# A greasy groove with a basic rim: designing against a YcxB-like domain

How does a small protein hold a surface that is oily in one place and positively charged in another? The target is a YcxB-like protein domain-containing protein from Leptospirillum. Its helices offer an expanse of aromatic and aliphatic side chains, while nearby strands and loops carry arginines and lysines. A binder needs nonpolar groups for the first and acidic or hydrogen-bonding groups for the second. All structures and outcomes here are computed, not measured, so real binding remains unknown.

Target sequence: MEKERYVLIPDKKGALWSGLFHGSALFMSGILSYEYYGQGHPSVLFYVFFFSFWLALFSGYTSVLNNCLLLTPRSLKSVTTTDKSVILEWKNGDADEIVRKLNFQGGRTILGVWGDTVDKRRVQATIRRNSVTKEQFTKLLKELEGIRDSEKSKN

Starting binder, 64 residues: GPPLEKKADIVLAALAIYFDIQLNGFGYADNDDDDDDDDDDADEDEKAYSIAFFPVLFYVLFSP

In silico complex, binder last:
Amino acid sequence: MEKERYVLIPDKKGALWSGLFHGSALFMSGILSYEYYGQGHPSVLFYVFFFSFWLALFSGYTSVLNNCLLLTPRSLKSVTTTDKSVILEWKNGDADEIVRKLNFQGGRTILGVWGDTVDKRRVQATIRRNSVTKEQFTKLLKELEGIRDSEKSKN
Amino acid sequence: GPPLEKKADIVLAALAIYFDIQLNGFGYADNDDDDDDDDDDADEDEKAYSIAFFPVLFYVLFSP
Repeated sequence: MEKERYVLIPDKKGALWSGLFHGSALFMSGILSYEYYGQGHPSVLFYVFFFSFWLALFSGYTSVLNNCLLLTPRSLKSVTTTDKSVILEWKNGDADEIVRKLNFQGGRTILGVWGDTVDKRRVQATIRRNSVTKEQFTKLLKELEGIRDSEKSKN
Repeated sequence: GPPLEKKADIVLAALAIYFDIQLNGFGYADNDDDDDDDDDDADEDEKAYSIAFFPVLFYVLFSP
């Protein structure tokens, strides 16, 4: 009962600009945390910059390697819509099927998709706008609306 | 005041903006009205934020 399968390609331009954006935050927070660490005892500002560095690192990893370049095992390989569900195929070979509480948000740069599997695990995926064609993105959004709205009308 | 404290104030303001953008959806869509924007819309937002942050990064790197 597959309707349409959307295979994602890397968003190299997004990876470049997102990398510079997150990298700037990473360097700024890293340099300041190092400077405040060297003042003899940690201050509140050391901890602010230290944790900001790690948050920027995690956010940069997620945005650049996972979402843009699709280079991690948990990177999304493809999305498949059916009449009532969304199948997420991951690069590590795993697949998750959202069958309940499908929702989504975004559309210009990224599209977030989430919901529950049949075994009640909550799953989430991020799709870069540039990882599909403009036609594919528009069609995918309409299909997601249809599935979400179909579930809501049955409740 | 001392150069480090000035650096910290500027970086804190930049990081506040950085995290605000992250929490409010970096590149969140508002182009549903015309479809005249191509694939470059996603790149244009991230490009603009990166360019805005370069002066701050440069100041931190090359300030004594």

Helix 1 of the binder lies on the oily surface, an acidic loop follows, and helix 2 spans both regions. Each variant is compared with the working design, the best so far.

## 1. Positions 4, 27 and 39

What happens with L to F at position 4, G to D at position 27 and D to Y at position 39? In helix 1, L4 packs on the target's E35 and Y36. In the loop, G27 shares a backbone hydrogen bond with the target's T109. At the start of helix 2, D39 forms a salt bridge with the target's R129.

Prediction: The variant is disfavored by the calculation, and the working design stays. F4 shifts to the target's E35 and Q39, D27 only grazes Q105, and Y39 finds no steady partner. Losing an acid beside R129 is a plausible cost, though the mutations are not separated.

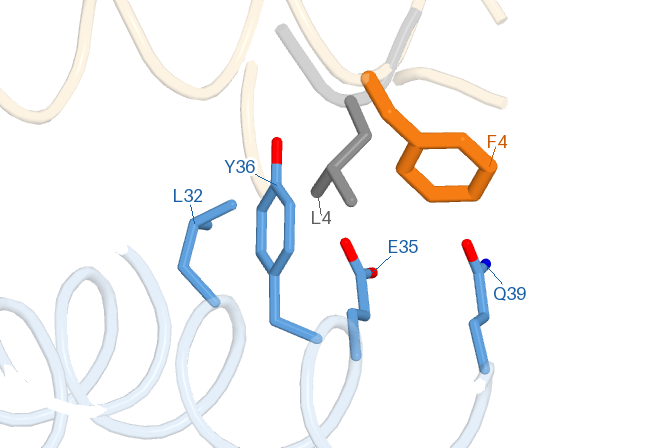
Close-up of L to F at position 4, old side chain gray and new one orange, with the target's L32, E35, Y36 and Q39 in blue. In every panel, a dashed line is a polar contact in that particular model; a bond that most other predictions lack is treated as absent in the text.

## 2. Positions 30, 31, 32 and 56

How does the loop respond to D to K at position 30, N to P at position 31 and D to Y at position 32, joined by V to I at position 56 in helix 2? The three loop residues have no steady target contact; V56 packs on the target's M28.

Prediction: Predicted affinity increases, and all four mutations are carried forward. Y32 now packs on the target's R129, K134 and F137 and hydrogen-bonds to R129. I56 keeps M28, while K30 and P31 add little direct contact. Tyrosine's mix of ring and hydroxyl probably suits this patch, but no single mutation can claim the gain.

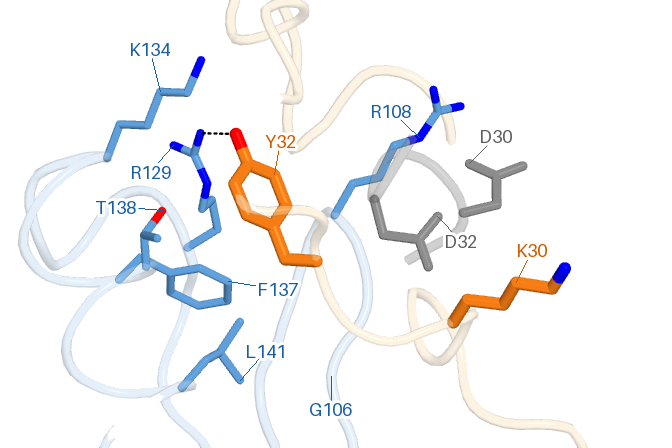
Close-up of D to Y at position 32 and D to K at position 30, with the target's G106, R108, R129, K134, F137, T138 and L141.

## 3. Positions 22, 39 and 43

What do Q to V at position 22, D to E at position 39 and D to Y at position 43 do? Q22, in helix 1, lightly touches the target's F21, H22 and S59. In helix 2, D39 now pairs with the target's K134, and D43 with its K13.

Prediction: By the score this variant is superior, and its three mutations join the working design. V22 packs on the target's F21, E39 makes a backbone hydrogen bond to N130, and Y43 packs on K13 and W17. Nonpolar and aromatic groups likely suit F21 and W17, although the credit remains shared.

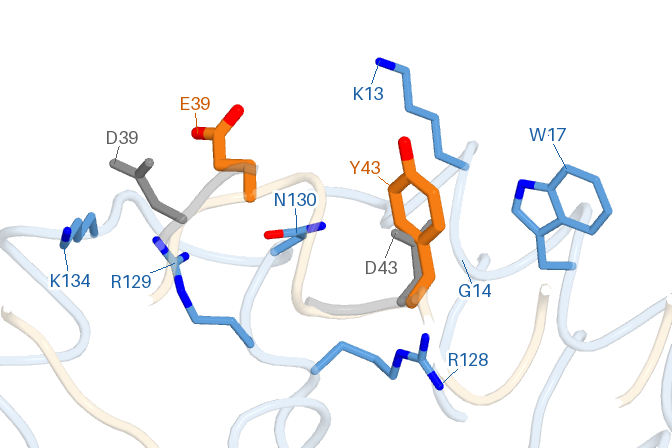
Close-up of D to Y at position 43 and D to E at position 39, with the target's K13, G14, W17, R128, R129, N130 and K134.

## 4. Positions 10, 30 and 43

Can the design take I to V at position 10, K to D at position 30 and Y to N at position 43? I10, in helix 1, has no steady target contact. K30 packs on the target's R108 despite their like charges and shares a backbone hydrogen bond with it. Y43 packs on K13 and W17.

Prediction: The modelled interface deteriorates, so none of these mutations is kept. N43 holds K13 and gains a hydrogen bond to the target's N130, but loses W17; D30 has no steady contact. The missing aromatic ring at 43 may matter, with position 30 as a possible contributor.

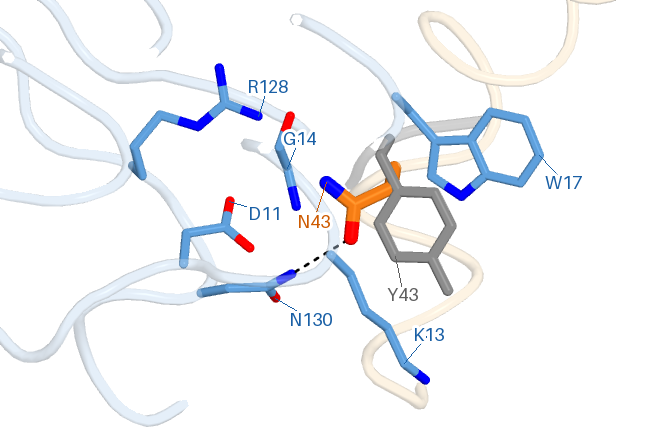
Close-up of Y to N at position 43, with the target's D11, K13, G14, W17, R128 and N130.

## 5. Positions 12, 26 and 46

What follows from L to F at position 12, F to D at position 26 and E to Q at position 46? L12, in helix 1, packs on the target's F49, and F26, in the loop, on its F21. E46, in helix 2, packs on W17 and S18 and forms a salt bridge with R128.

Prediction: Predicted affinity decreases sharply, and the working design is unchanged. F12 moves to the target's V48, D26 keeps only a backbone hydrogen bond to T109, and Q46 merely brushes its neighbors. Glutamine cannot supply the charge that pairs with R128, and aspartate is a poor match for F21; either could contribute.

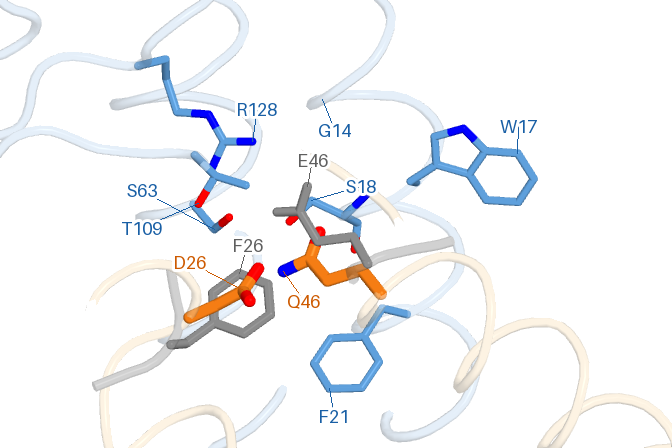
Close-up of E to Q at position 46 and F to D at position 26, with the target's G14, W17, S18, F21, S63, T109 and R128.

## 6. Positions 28, 39 and 43

Would amide side chains serve in Y to N at position 28, E to Q at position 39 and Y to Q at position 43? Y28, in the loop, packs on the target's Q105, I110 and G112 and hydrogen-bonds to the backbone of G112. E39 makes a backbone hydrogen bond to N130, and Y43 packs on K13 and W17.

Prediction: The calculation strongly disfavors this variant, which is set aside. N28 and Q39 barely reach the target. Q43 hydrogen-bonds to D11 and the backbone of G14 but gives up W17. As with asparagine, polarity without an aromatic ring may be insufficient at 43, though three changes are entangled.

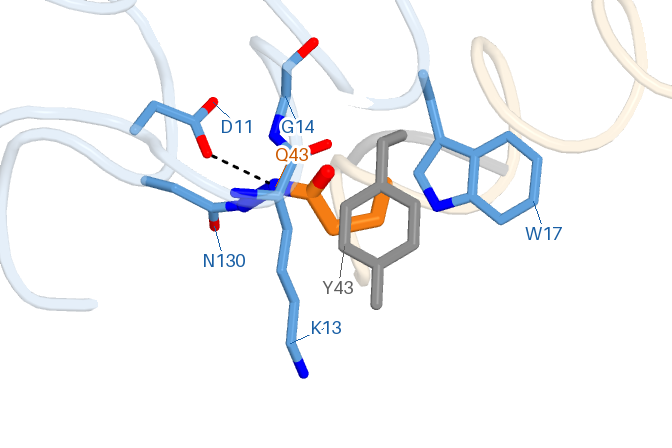
Close-up of Y to Q at position 43, with the target's D11, K13, G14, W17 and N130.

## 7. Positions 14, 18 and 49

How do the helices fare with A to T at position 14, Y to E at position 18 and Y to F at position 49? In helix 1, A14 packs on the target's M28, while Y18 packs on F21, H22, A25 and A56 and hydrogen-bonds to H22. Y49, in helix 2, packs on F21.

Prediction: By the score the variant is far inferior, and the working design stands. The model does not place this binder reliably, so new contacts cannot be read. A charged glutamate among the target's F21, A25 and A56 is a likely problem, but the other mutations are not cleared.

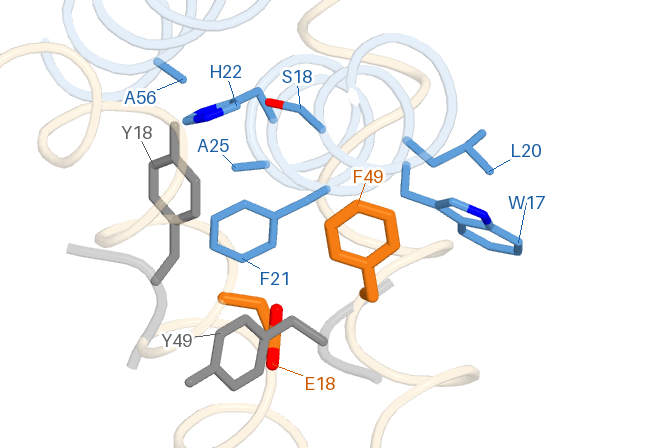
Y to E at position 18 and Y to F at position 49, the variant laid onto the earlier design's pose, with the target's W17, S18, L20, F21, H22, A25 and A56.

## 8. Positions 32, 37 and 46

What becomes of the basic rim with Y to L at position 32, D to N at position 37 and E to T at position 46? Y32 packs on the target's G107, R108, R129, F137 and L141 and hydrogen-bonds to T138. D37, also in the loop, packs on R108 and makes a backbone hydrogen bond to K134. E46 pairs with R128.

Prediction: The modelled interface deteriorates badly, and nothing is carried forward. L32 scarcely touches R129, N37 has no steady contact, and T46 still packs on W17 and S18 but carries no charge for R128. The shared loss of polar and acidic groups fits the result without singling out one position.

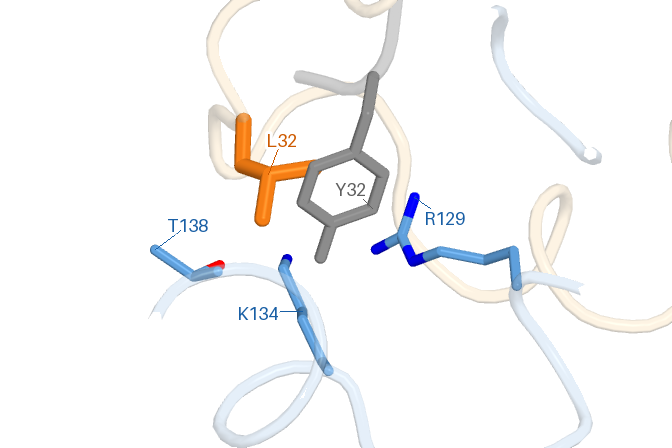
Close-up of Y to L at position 32, the old binder laid onto the new pose, with the target's R129, K134 and T138.

## 9. Positions 1, 34 and 41

What do G to S at position 1, D to P at position 34 and D to V at position 41 change? G1 has no steady target contact. D34, in the loop, packs on the target's T138 and makes a backbone hydrogen bond to K134. D41, in helix 2, barely touches R108.

Prediction: The calculation favors this variant, and all three mutations enter the working design. P34 retains the backbone hydrogen bond, V41 packs on the target's R108, and the unchanged D37 now forms a salt bridge with R129. The two replaced acids had no salt bridge to lose, which may explain why they are expendable.

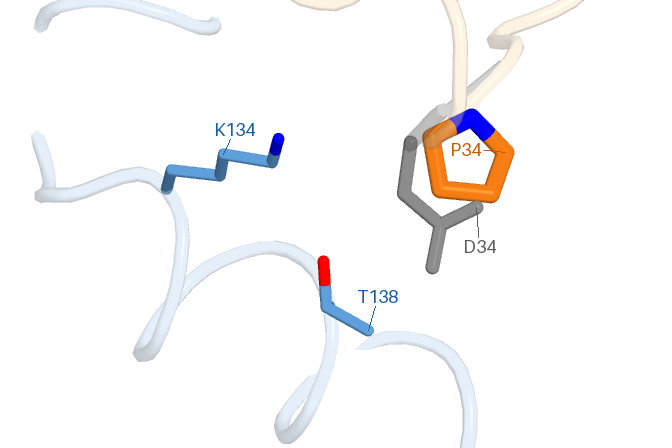
Close-up of D to P at position 34, with the target's K134 and T138.

## 10. Positions 5, 37, 43 and 47

How does the design respond to E to K at position 5, D to F at position 37, Y to V at position 43 and K to Q at position 47? E5, in helix 1, grazes the target's Y36. D37 pairs with R129. Y43 packs on D11, K13, G14, W17 and N130, with hydrogen bonds to D11 and N130. K47, in helix 2, packs on W17.

Prediction: Predicted affinity drops heavily; the working design remains. F37 packs on R129 and K134 without a salt bridge, and V43 keeps K13 and W17 but loses the hydrogen bonds. K5 and Q47 contact much what their predecessors did. Loss of the acid at 37 and the tyrosine at 43 are both reasonable suspects.

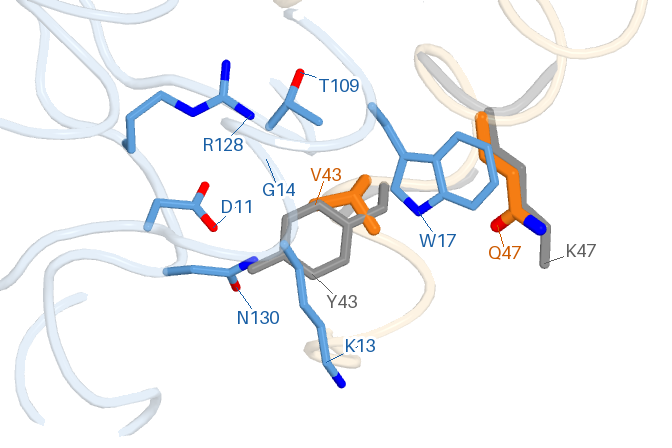
Close-up of Y to V at position 43 and K to Q at position 47, with the target's D11, K13, G14, W17, T109, R128 and N130.

## 11. Positions 14, 18 and 57

What is the effect of A to E at position 14, Y to F at position 18 and L to F at position 57? A14 lightly touches the target's M28, Y18 packs on F21, H22, A25 and A56 and hydrogen-bonds to H22, and L57, in helix 2, packs on F27 and M28.

Prediction: This variant is strongly disfavored, with no dependable placement from which to read contacts. The working design is retained. Placing a charge at 14, near M28, is a plausible fault; phenylalanine at 18 also lacks the hydroxyl. The mutations remain unseparated.

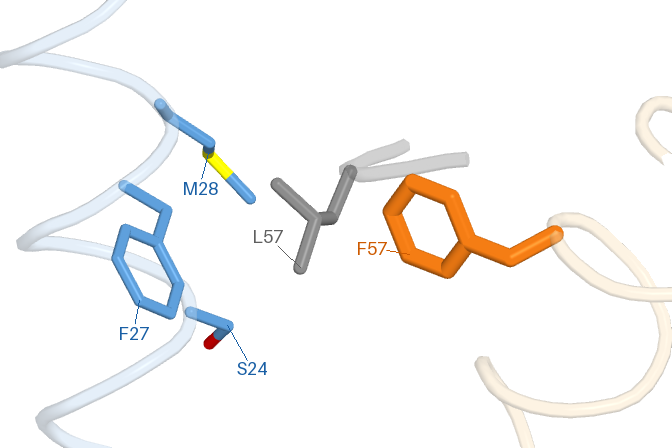
L to F at position 57, the variant laid onto the earlier design's pose, with the target's S24, F27 and M28.

## 12. Positions 8, 28 and 44

What happens with A to L at position 8, Y to R at position 28 and E to Y at position 44? A8, in helix 1, packs on the target's Y36 and F49. Y28 packs on Q105, I110, L111 and G112, and E44, in helix 2, forms a salt bridge with R108.

Prediction: The variant is inferior by the score and is not adopted. L8 adds the target's L45, but R28 has no steady contact and Y44 barely touches R108. Adding a positive charge while removing an acid is a poor match for a basic rim, a likely but unisolated cause.

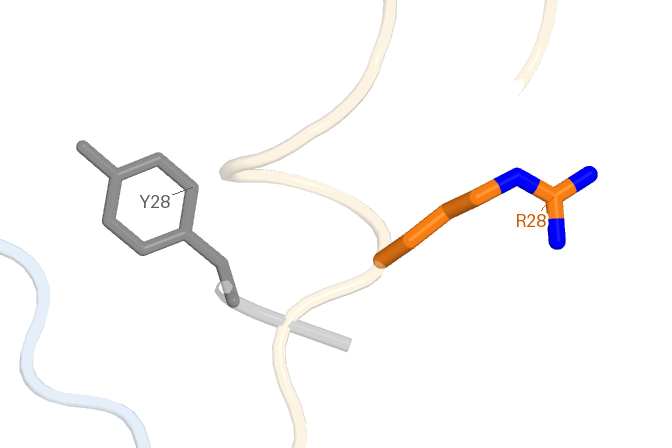
Close-up of Y to R at position 28, the old binder laid onto the new pose, with no target residue close enough to be drawn.

## 13. Positions 23, 41 and 50

What do L to K at position 23, V to A at position 41 and S to G at position 50 do? L23, at the end of helix 1, has no steady target contact. V41 packs on the target's R108. S50, in helix 2, packs on W17 and hydrogen-bonds to the backbone of W17 and F21.

Prediction: Predicted affinity is essentially unchanged, and the working design stays. K23 remains without contact, A41 makes a backbone hydrogen bond to R108, and G50 only skims W17, L20 and F21. The contacts do not explain why losing the serine's hydrogen bonds costs so little.

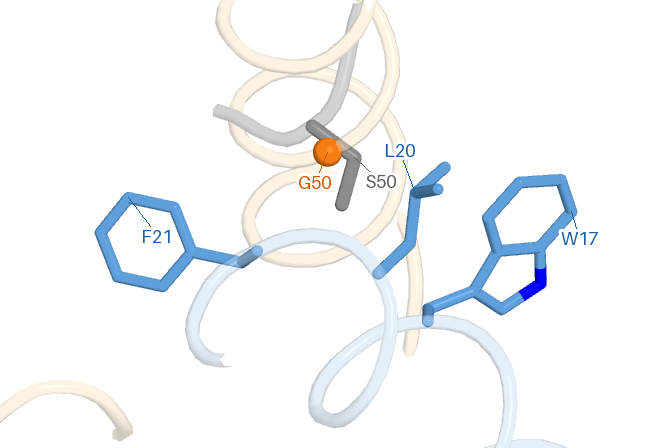
Close-up of S to G at position 50, with the target's W17, L20 and F21.

## 14. Positions 7, 12 and 41

How does the design take K to Y at position 7, L to V at position 12 and V to L at position 41? In helix 1, K7 forms a salt bridge with the target's E35, and L12 packs on F49. V41 packs on R108.

Prediction: The modelled interface deteriorates markedly, and the mutations are dropped. Y7 has no steady contact, V12 still packs on F49, and L41 makes a backbone hydrogen bond to R108. Losing the positive charge opposite E35 is the clearest candidate, but not a proven one.

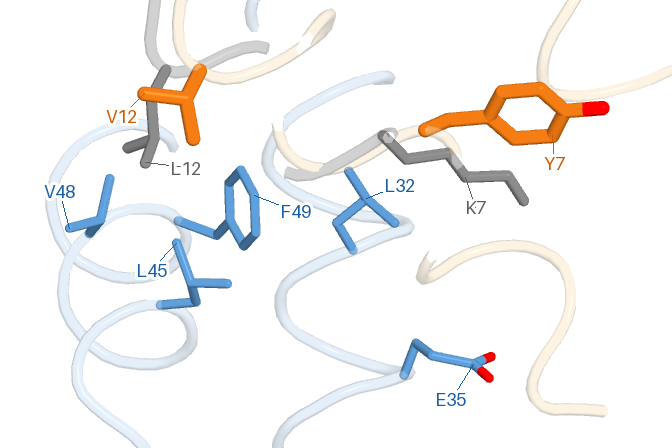
Close-up of L to V at position 12 and K to Y at position 7, with the target's L32, E35, L45, V48 and F49.

## 15. Positions 28, 39 and 58

What changes with Y to A at position 28, E to D at position 39 and F to L at position 58? Y28 packs on the target's Q105, I110, L111 and G112, E39 makes a backbone hydrogen bond to N130, and F58, in helix 2, has no steady target contact.

Prediction: The calculation sees little difference, so the working design is kept. A28 holds I110 and shares a backbone hydrogen bond with G106. D39 keeps N130 and gains a salt bridge with R129, while L58 stays without contact. That new charge pairing may offset the lost tyrosine contacts.

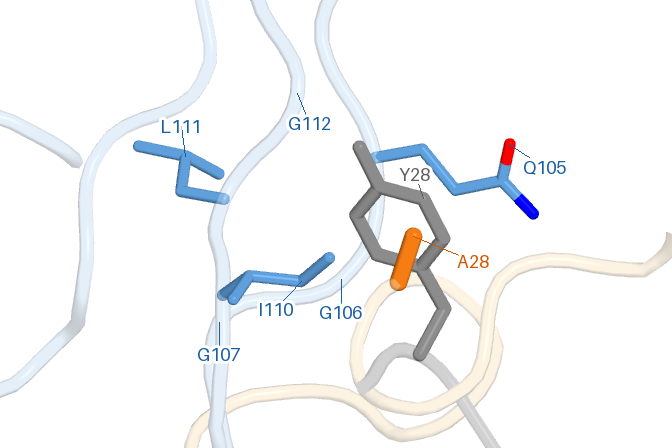
Close-up of Y to A at position 28, with the target's Q105, G106, G107, I110, L111 and G112.

## 16. Positions 29, 33 and 36

What do A to D at position 29, D to N at position 33 and D to E at position 36 do in the loop? None of the three old residues has a steady target contact.

Prediction: The score barely distinguishes this variant from the working design, which is not replaced. The new residues also lack steady contacts. Side chains that do not meet the target probably have little direct influence here.

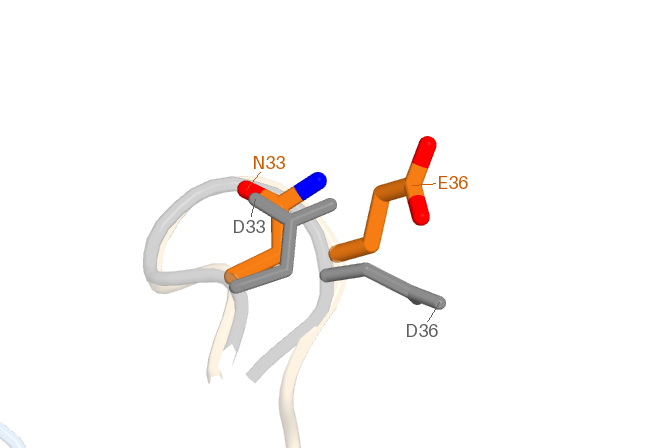
Close-up of D to E at position 36 and D to N at position 33, with no target residue close enough to be drawn.

## Which design finishes on top?

The variant from section 9 is the overall best. It combines the mutations adopted in sections 2, 3 and 9, and its predicted affinity is far above that of the starting design.

Final binder: SPPLEKKADIVLAALAIYFDIVLNGFGYAKPYDPDDDDEDVAYEDEKAYSIAFFPILFYVLFSP

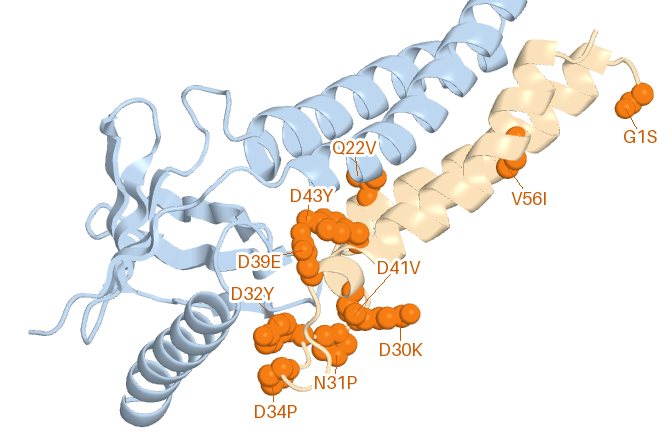
The whole final complex, target pale blue and binder pale orange, with side chains that differ from the start as orange spheres.

## What does this target want from a binder?

The predictions favor a nonpolar face on helix 1. L4, A8, V11, L12 and L15 cover the target's oily surface, and Y18 adds a hydrogen bond to H22. Both variants that alter 14 and 18 together fare very badly, so a small residue at 14 and tyrosine at 18 look prudent, though neither is tested alone. K7 suits the target's acidic E35.

Across the basic rim, the predictions favor acids that have a partner: D37 for R129, E44 for R108 and E46 for R128. Every replacement of these acids accompanies a loss, always alongside other mutations. Position 39 appears to accept either glutamate or aspartate. Acids without a salt bridge, such as those once at 34 and 41, seem replaceable.

Tyrosine is favored at 32 and 43, where it combines packing with hydrogen bonds. At 43, asparagine, glutamine and valine all appear in losing variants. Position 28 is less strict: alanine appears in a variant that holds level, while asparagine and arginine appear in losing ones.

What the predictions advise against is charge within the oily contact, added positive charge near the arginines, and loss of paired acids. Because mutations were tested in groups, these are preferences to test one at a time, not settled rules.